# Helical minibinder variants against a spider 3-hydroxyanthranilate 3,4-dioxygenase

This site asks a helical binder to cover a surface made mostly of β-strands, where aromatic and aliphatic side chains lie beside polar and charged ones. The chemical problem is to bury the hydrophobic groups while leaving the polar groups with partners or access to water. The target is 3-hydroxyanthranilate 3,4-dioxygenase from Araneoidea, possibly a single domain of it.

Target sequence: MIKLEGIYQSSTKQFWGQIYVLGKGVHKPDADVPETFLWQIEGESAIKVNEKNYELLQNQTMLIPAGERYLLQADHKSRILSVVMNPV

Starting binder, 87 residues: MSKLAKKAIKLLKKGIKEAKKNGGQASKELSKEIIKALKEVRSENQRKGENKLLASLSTALINRLENKGASERFLRAAAFVFEQFAQ

Here is the predicted structure of the unmutated complex.
Amino acid sequence: MIKLEGIYQSSTKQFWGQIYVLGKGVHKPDADVPETFLWQIEGESAIKVNEKNYELLQNQTMLIPAGERYLLQADHKSRILSVVMNPV
Amino acid sequence: MSKLAKKAIKLLKKGIKEAKKNGGQASKELSKEIIKALKEVRSENQRKGENKLLASLSTALINRLENKGASERFLRAAAFVFEQFAQ
Repeated sequence: MIKLEGIYQSSTKQFWGQIYVLGKGVHKPDADVPETFLWQIEGESAIKVNEKNYELLQNQTMLIPAGERYLLQADHKSRILSVVMNPV
Repeated sequence: MSKLAKKAIKLLKKGIKEAKKNGGQASKELSKEIIKALKEVRSENQRKGENKLLASLSTALINRLENKGASERFLRAAAFVFEQFAQ
């Protein structure tokens, strides 16, 4: 289950962000292609990007290149900021 | 918004401009200035017990800058996020 908290948008609409609150399980954000910035705010997540596995510990960040899909997995409650960076 | 947070935002935005001029990366010198400013924001918010998310965000941005440097893409995202949480 994914809950959304906080919605952030720049005045130029080049940036659009949401905070995801993830429960236990595997979570697949929409298959959008723009470059994405992730900040692990609370808890921990495992993230799979192009068949490679990574961990996001609290306060770690990650940039997902445009065109790459990712999956998030959480064992406990996890809060992640996702900011989509639309092309200019 | 505190004076220290305003300084950090100004330096992040300066970093974006420098990265655009220098092939996508801000200099190591400016990156160190940004880290110093973020550390001051972190310390201010830890000491006062105010805006704990901004202190956490400062930590996250410092970690990234120390480990992976100051690309234009990162600095654009960092400035946007920091400004949202510093208000």

Every structure and binding outcome here comes from computation, and none from measurement. At the outset, binder helix 3 lies against target W39, N59 and L63, while helix 4 covers target Y8, F15, E35 and F37. All substitutions are in the binder, and each variant is compared with the template, the best design up to that point.

## 1. Positions 45 and 64

N45L + R64H is predicted to strengthen binding. On helix 3, R64 packs against target L63, whereas H64 hydrogen-bonds to target T61. Binder N63 and K68 also gain hydrogen bonds to the backbone of target N59 and T61, respectively. Position 45, on helix 2, makes no lasting contact in either form, so the histidine is the likelier cause, though it is not tested alone. Both substitutions enter the template.

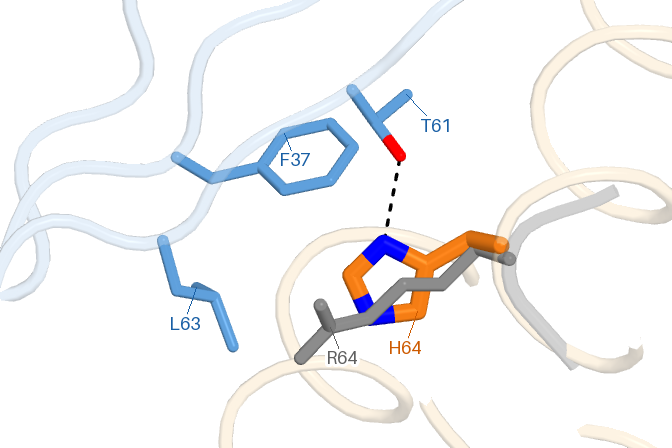
R64H beside target F37, T61 and L63, with the old side chain gray, the new one orange and target residues blue. Throughout, dashed lines are the polar contacts of just the one model drawn; the discussion ignores those that don't recur across predictions.

## 2. Positions 53, 68 and 80

L53Q + K68R + F80A is predicted to bind far worse. On helix 4, F80 spans target Y8, Q9, S10, F15 and V83, but alanine reaches only F15. Q53 merely grazes target W39, where leucine packs, and the backbone hydrogen bonds from binder positions 63 and 68 disappear. Lost hydrophobic burial is a plausible cause.

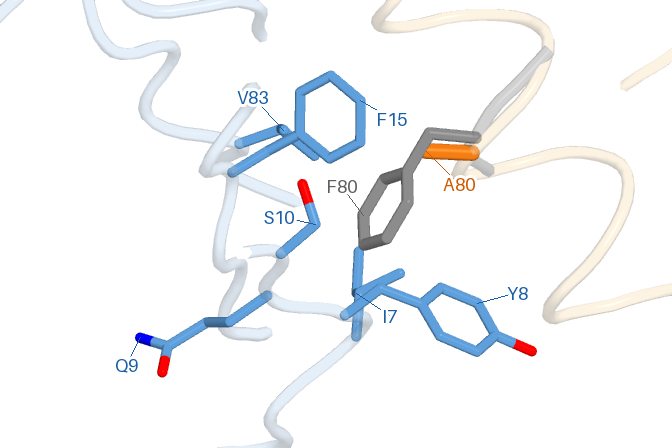
F80A with target Y8, Q9, S10, F15 and V83.

## 3. Positions 56, 73 and 76

S56V + R73M + R76M is predicted to weaken binding sharply, leaving no reliable binding mode. In the template, S56 on helix 3 brushes target W39 and N59. On helix 4, R73 forms a salt bridge with target E35 and R76 rests on target F15. Methionine cannot supply that salt bridge, but any of the substitutions could contribute.

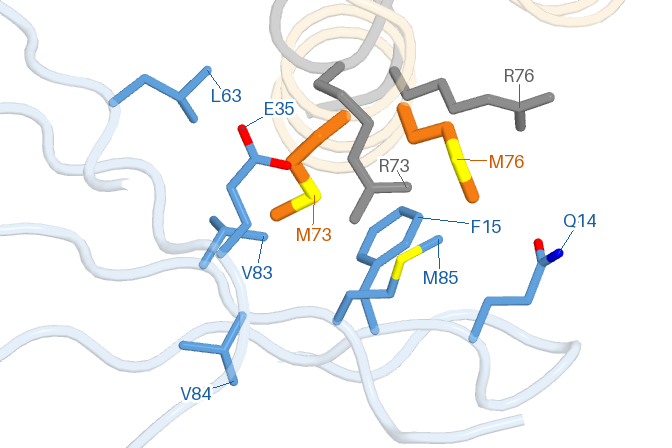
R73M + R76M near target F15 and E35.

## 4. Position 56

S56Y alone is predicted to bind much worse. The tyrosine packs against target W39, yet binder T59 and N63 both lose hold of target N59. The bulky ring may pry helix 3 away from that residue, costing more than the added packing returns.

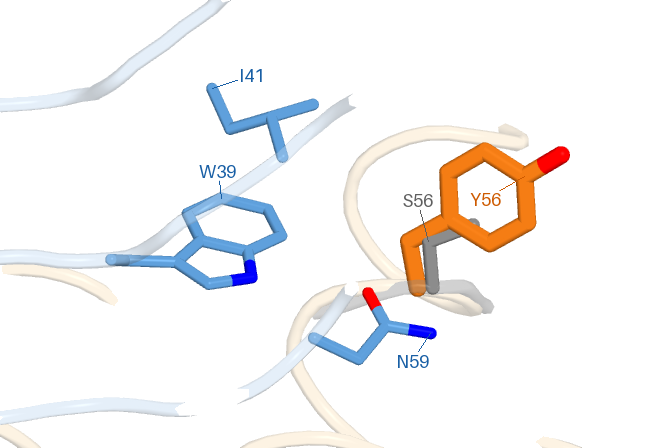
S56Y beside target W39, I41 and N59.

## 5. Positions 56, 63 and 74

With S56V + N63K + F74M, predicted binding is far weaker and the placement uncertain. The variant replaces the small serine, the asparagine that bonds to the backbone of target N59, and the helix 4 ring that packs on target F37. Their effects cannot be separated.

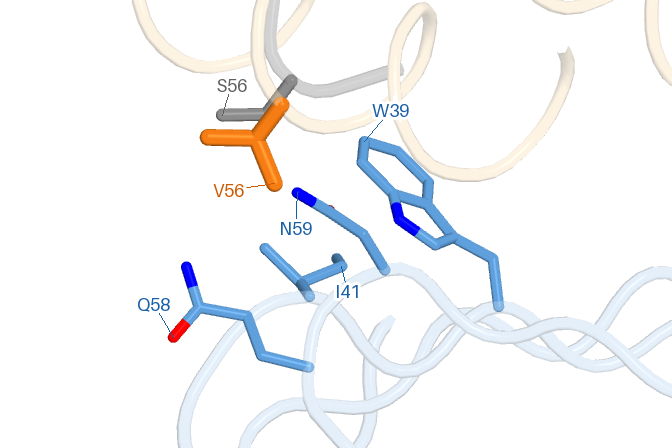
S56V laid onto the template's pose, near target W39, I41 and N59.

## 6. Positions 57, 63 and 73

L57E + N63H + R73Y is also predicted to bind far worse, with no dependable docked structure. Glutamate puts a charge where L57, on helix 3, meets target W39. Tyrosine removes the positive partner of target E35, and histidine may not reproduce the hydrogen bond of N63.

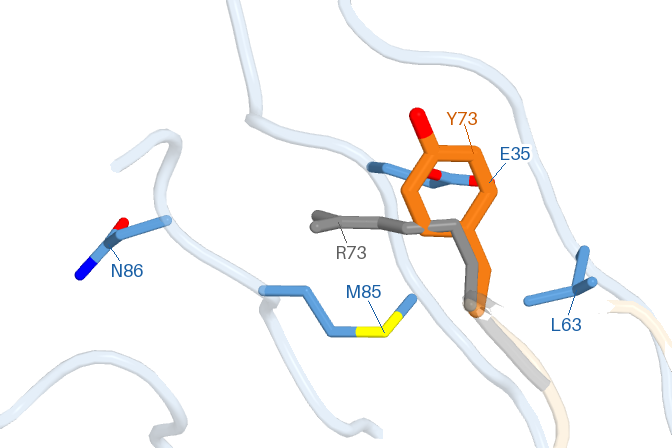
R73Y laid onto the template's pose, near target E35, L63 and M85.

## 7. Position 57

L57K by itself is predicted to weaken binding severely, and the complex cannot be modelled with confidence. Leucine offers a nonpolar surface to the indole of target W39. Since both lysine and glutamate appear in much weaker variants, this position probably tolerates charge poorly.

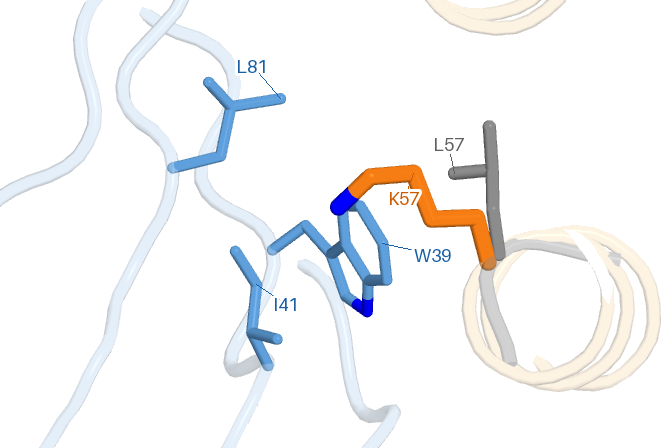
L57K laid onto the template's pose, near target W39, I41 and L81.

## 8. Position 76

R76E is predicted to bind better and joins the template. Arginine and glutamate both pack against target F15, so the contacts do not explain the gain. A negative charge may better suit the neighborhood of target K13, although no salt bridge appears in this model.

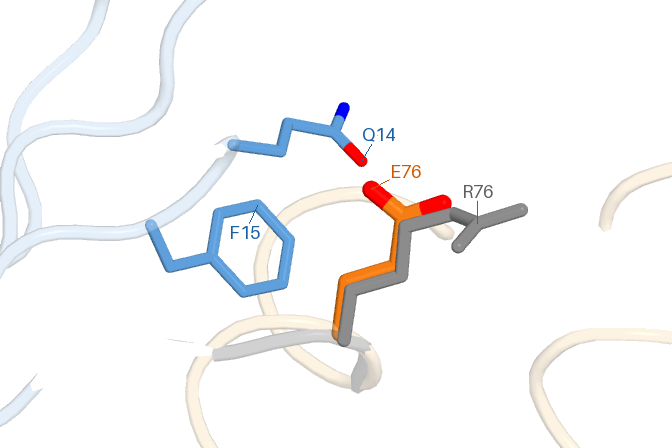
R76E beside target Q14 and F15.

## 9. Positions 56 and 57

S56R + L57M is predicted to weaken binding greatly. Both positions leave target W39 for I41, and M57 also reaches target L81. Binder L53, L61 and H64 gain packing, while A60 and F85 lose target W39 and R73 no longer packs on target E35. The longer side chains seem to force a poorer fit despite the new contacts.

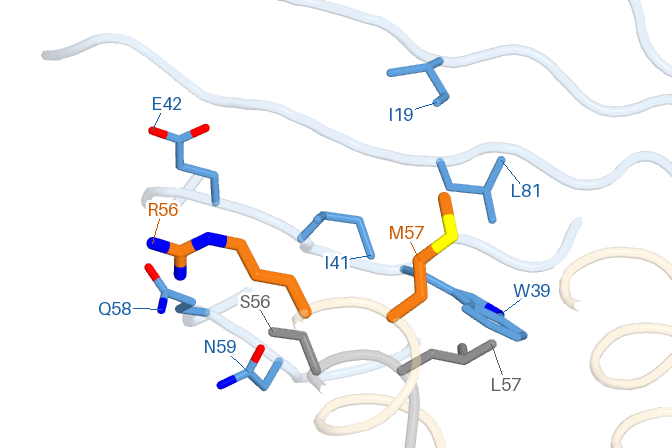
S56R + L57M among target W39, I41, N59 and L81.

## 10. Positions 63 and 80

N63S + F80Y is predicted to bind much worse. Y80 hydrogen-bonds to target S10, including its backbone, and keeps F15 and V83, but stops packing on Y8 and Q9. S63 loses the bond to target N59, perhaps because serine is too short, and binder T59 lets go as well. The new polar contacts apparently fail to compensate.

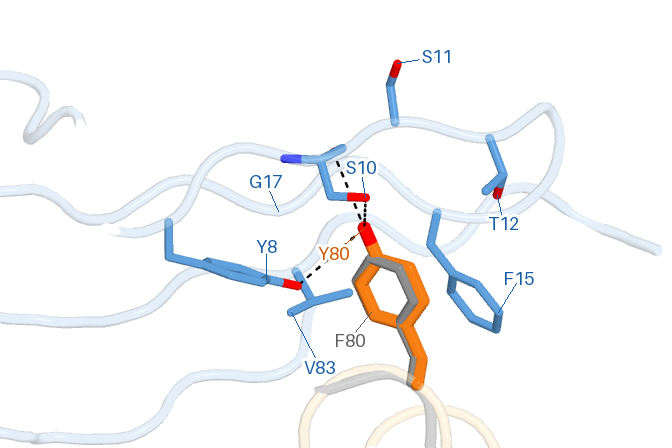
F80Y with target Y8, S10, F15 and V83.

## 11. Positions 53 and 80

For L53N + F80I, the prediction is far weaker binding. Position 53 has only marginal contact before and after, while I80 retains just target F15 from the phenylalanine's broad footprint. Binder N63 and R73 lose backbone hydrogen bonds, and E76 leaves target F15. A branched aliphatic group seems a poor substitute for the flat ring.

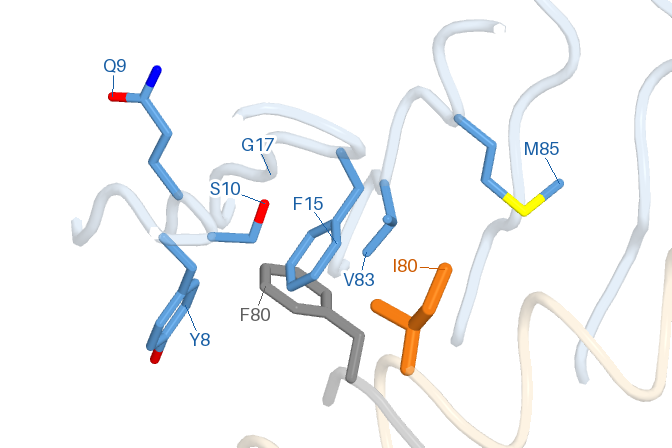
F80I with target Y8, S10, F15 and V83.

## 12. Positions 74, 80 and 84

F74S + F80V + Q84M is predicted to weaken binding drastically, and no trustworthy pose emerges. Helix 4 gives up the rings that cover target F37 and F15, along with the glutamine lying on target Y8. The loss of so much aromatic surface is the likely explanation.

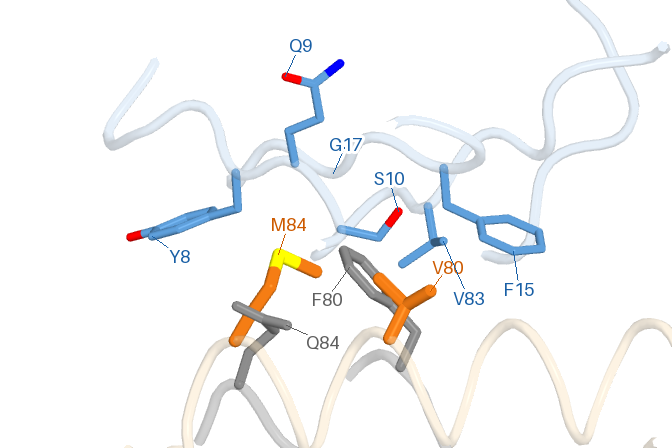
F80V + Q84M near target Y8, F15 and V83.

## 13. Positions 60, 74 and 84

A60K + F74R + Q84E is predicted to bind far worse, again without a credible placement. Each substitution brings a charge to an aromatic contact: target W39, F37 and Y8, respectively. A60 on helix 3 also packs against target N59, so lysine may simply lack room.

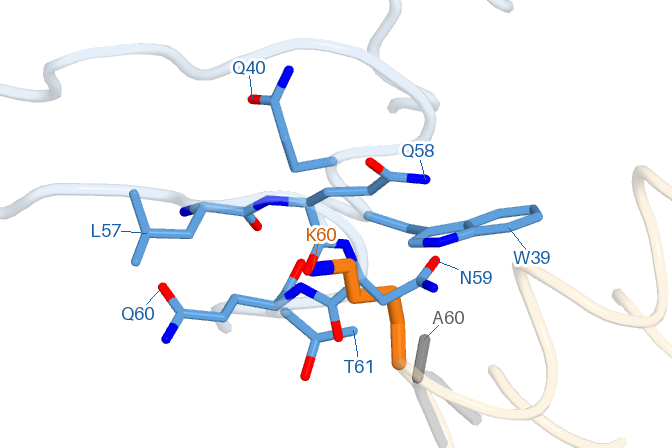
A60K laid onto the template's pose, near target W39, N59 and T61.

## 14. Positions 56 and 68

S56D + K68N is predicted to leave binding about the same, and the template is kept. Aspartate skims target W39 and N59 just as serine does, suggesting that size matters more than charge here. N68 loses the lysine's hydrogen bond to the backbone of target T61, which therefore looks dispensable.

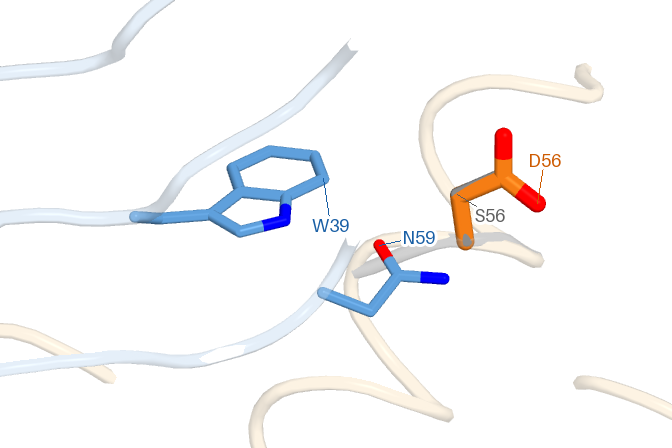
S56D beside target W39 and N59.

## 15. Positions 77, 84 and 85

A77Y + Q84R + F85V is predicted to strengthen binding and becomes the template. All lie on helix 4. A77 touches target F37 and M85, while Y77 also packs on E35, L63, V83 and V84 and hydrogen-bonds to E35. R84 stays on target Y8, and position 85 trades target Y8 and W39 for L4.

The binder shifts, so that its E76 leaves target F15, packs on M85 and forms a salt bridge with K13. Binder R73 loses its backbone bond to target M85, and F80 loses target Q9. Tyrosine filling underused space is an attractive explanation, but no variant isolates it.

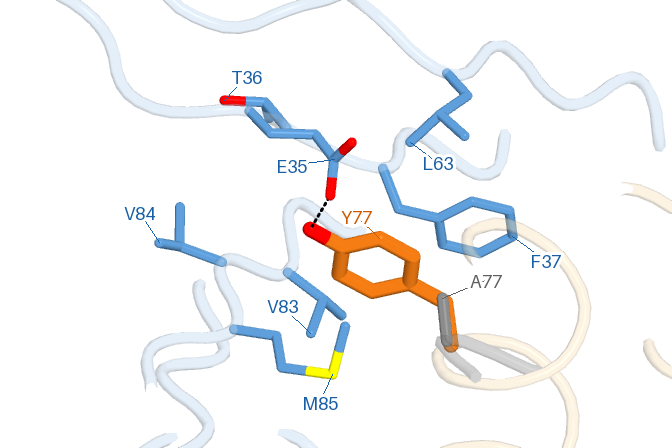
A77Y among target E35, F37, L63, V83, V84 and M85.

## 16. Position 74

F74I is predicted to bind much worse. Isoleucine still touches target F37, but the binder shifts. Its S56 gains hydrogen bonds to target N59 and the I41 backbone, and L53 moves from target W39 to I41. Meanwhile, R73 stops packing on target E35, and E76 loses its salt bridge to target K13. The phenylalanine's shape probably helps seat helix 4.

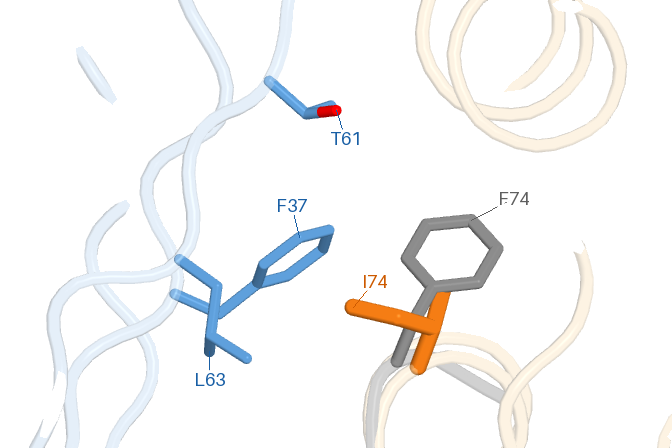
F74I beside target F37, T61 and L63.

## The best design and what the target favors

Variant 15 is the best overall and is predicted to bind far better than the start, with a confidently modelled interface. It carries N45L + R64H + R76E + A77Y + Q84R + F85V.

Final sequence: MSKLAKKAIKLLKKGIKEAKKNGGQASKELSKEIIKALKEVRSELQRKGENKLLASLSTALINHLENKGASERFLEYAAFVFERVAQ

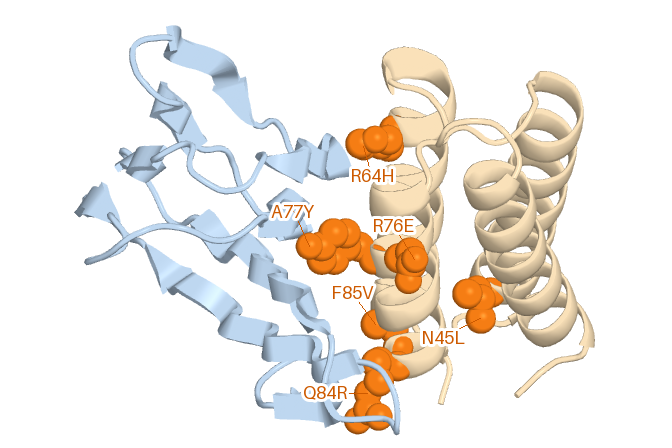
The final complex, with the target pale blue, the binder pale orange and side chains that differ from the start as orange spheres.

On binder helix 4, the predictions favor an aromatic core: F74 on target F37, F80 across Y8, F15 and V83, and Y77 reaching E35. The evidence is most direct for F74, since substitutions at 77 and 80 always come with others. Complementary charges flank this core, with R73 facing target E35 and E76 facing target K13.

On helix 3, they favor leucine at 57 against target W39, small residues at 56 and probably 60, and N63 and H64 hydrogen-bonding to target N59 and T61. Position 68 appears more forgiving.

The predictions argue against bulk at 56, charge at 57 and smaller or nonaromatic replacements for F74 and F80. They also argue against accepting a new contact that displaces the packing and polar pairs already in place.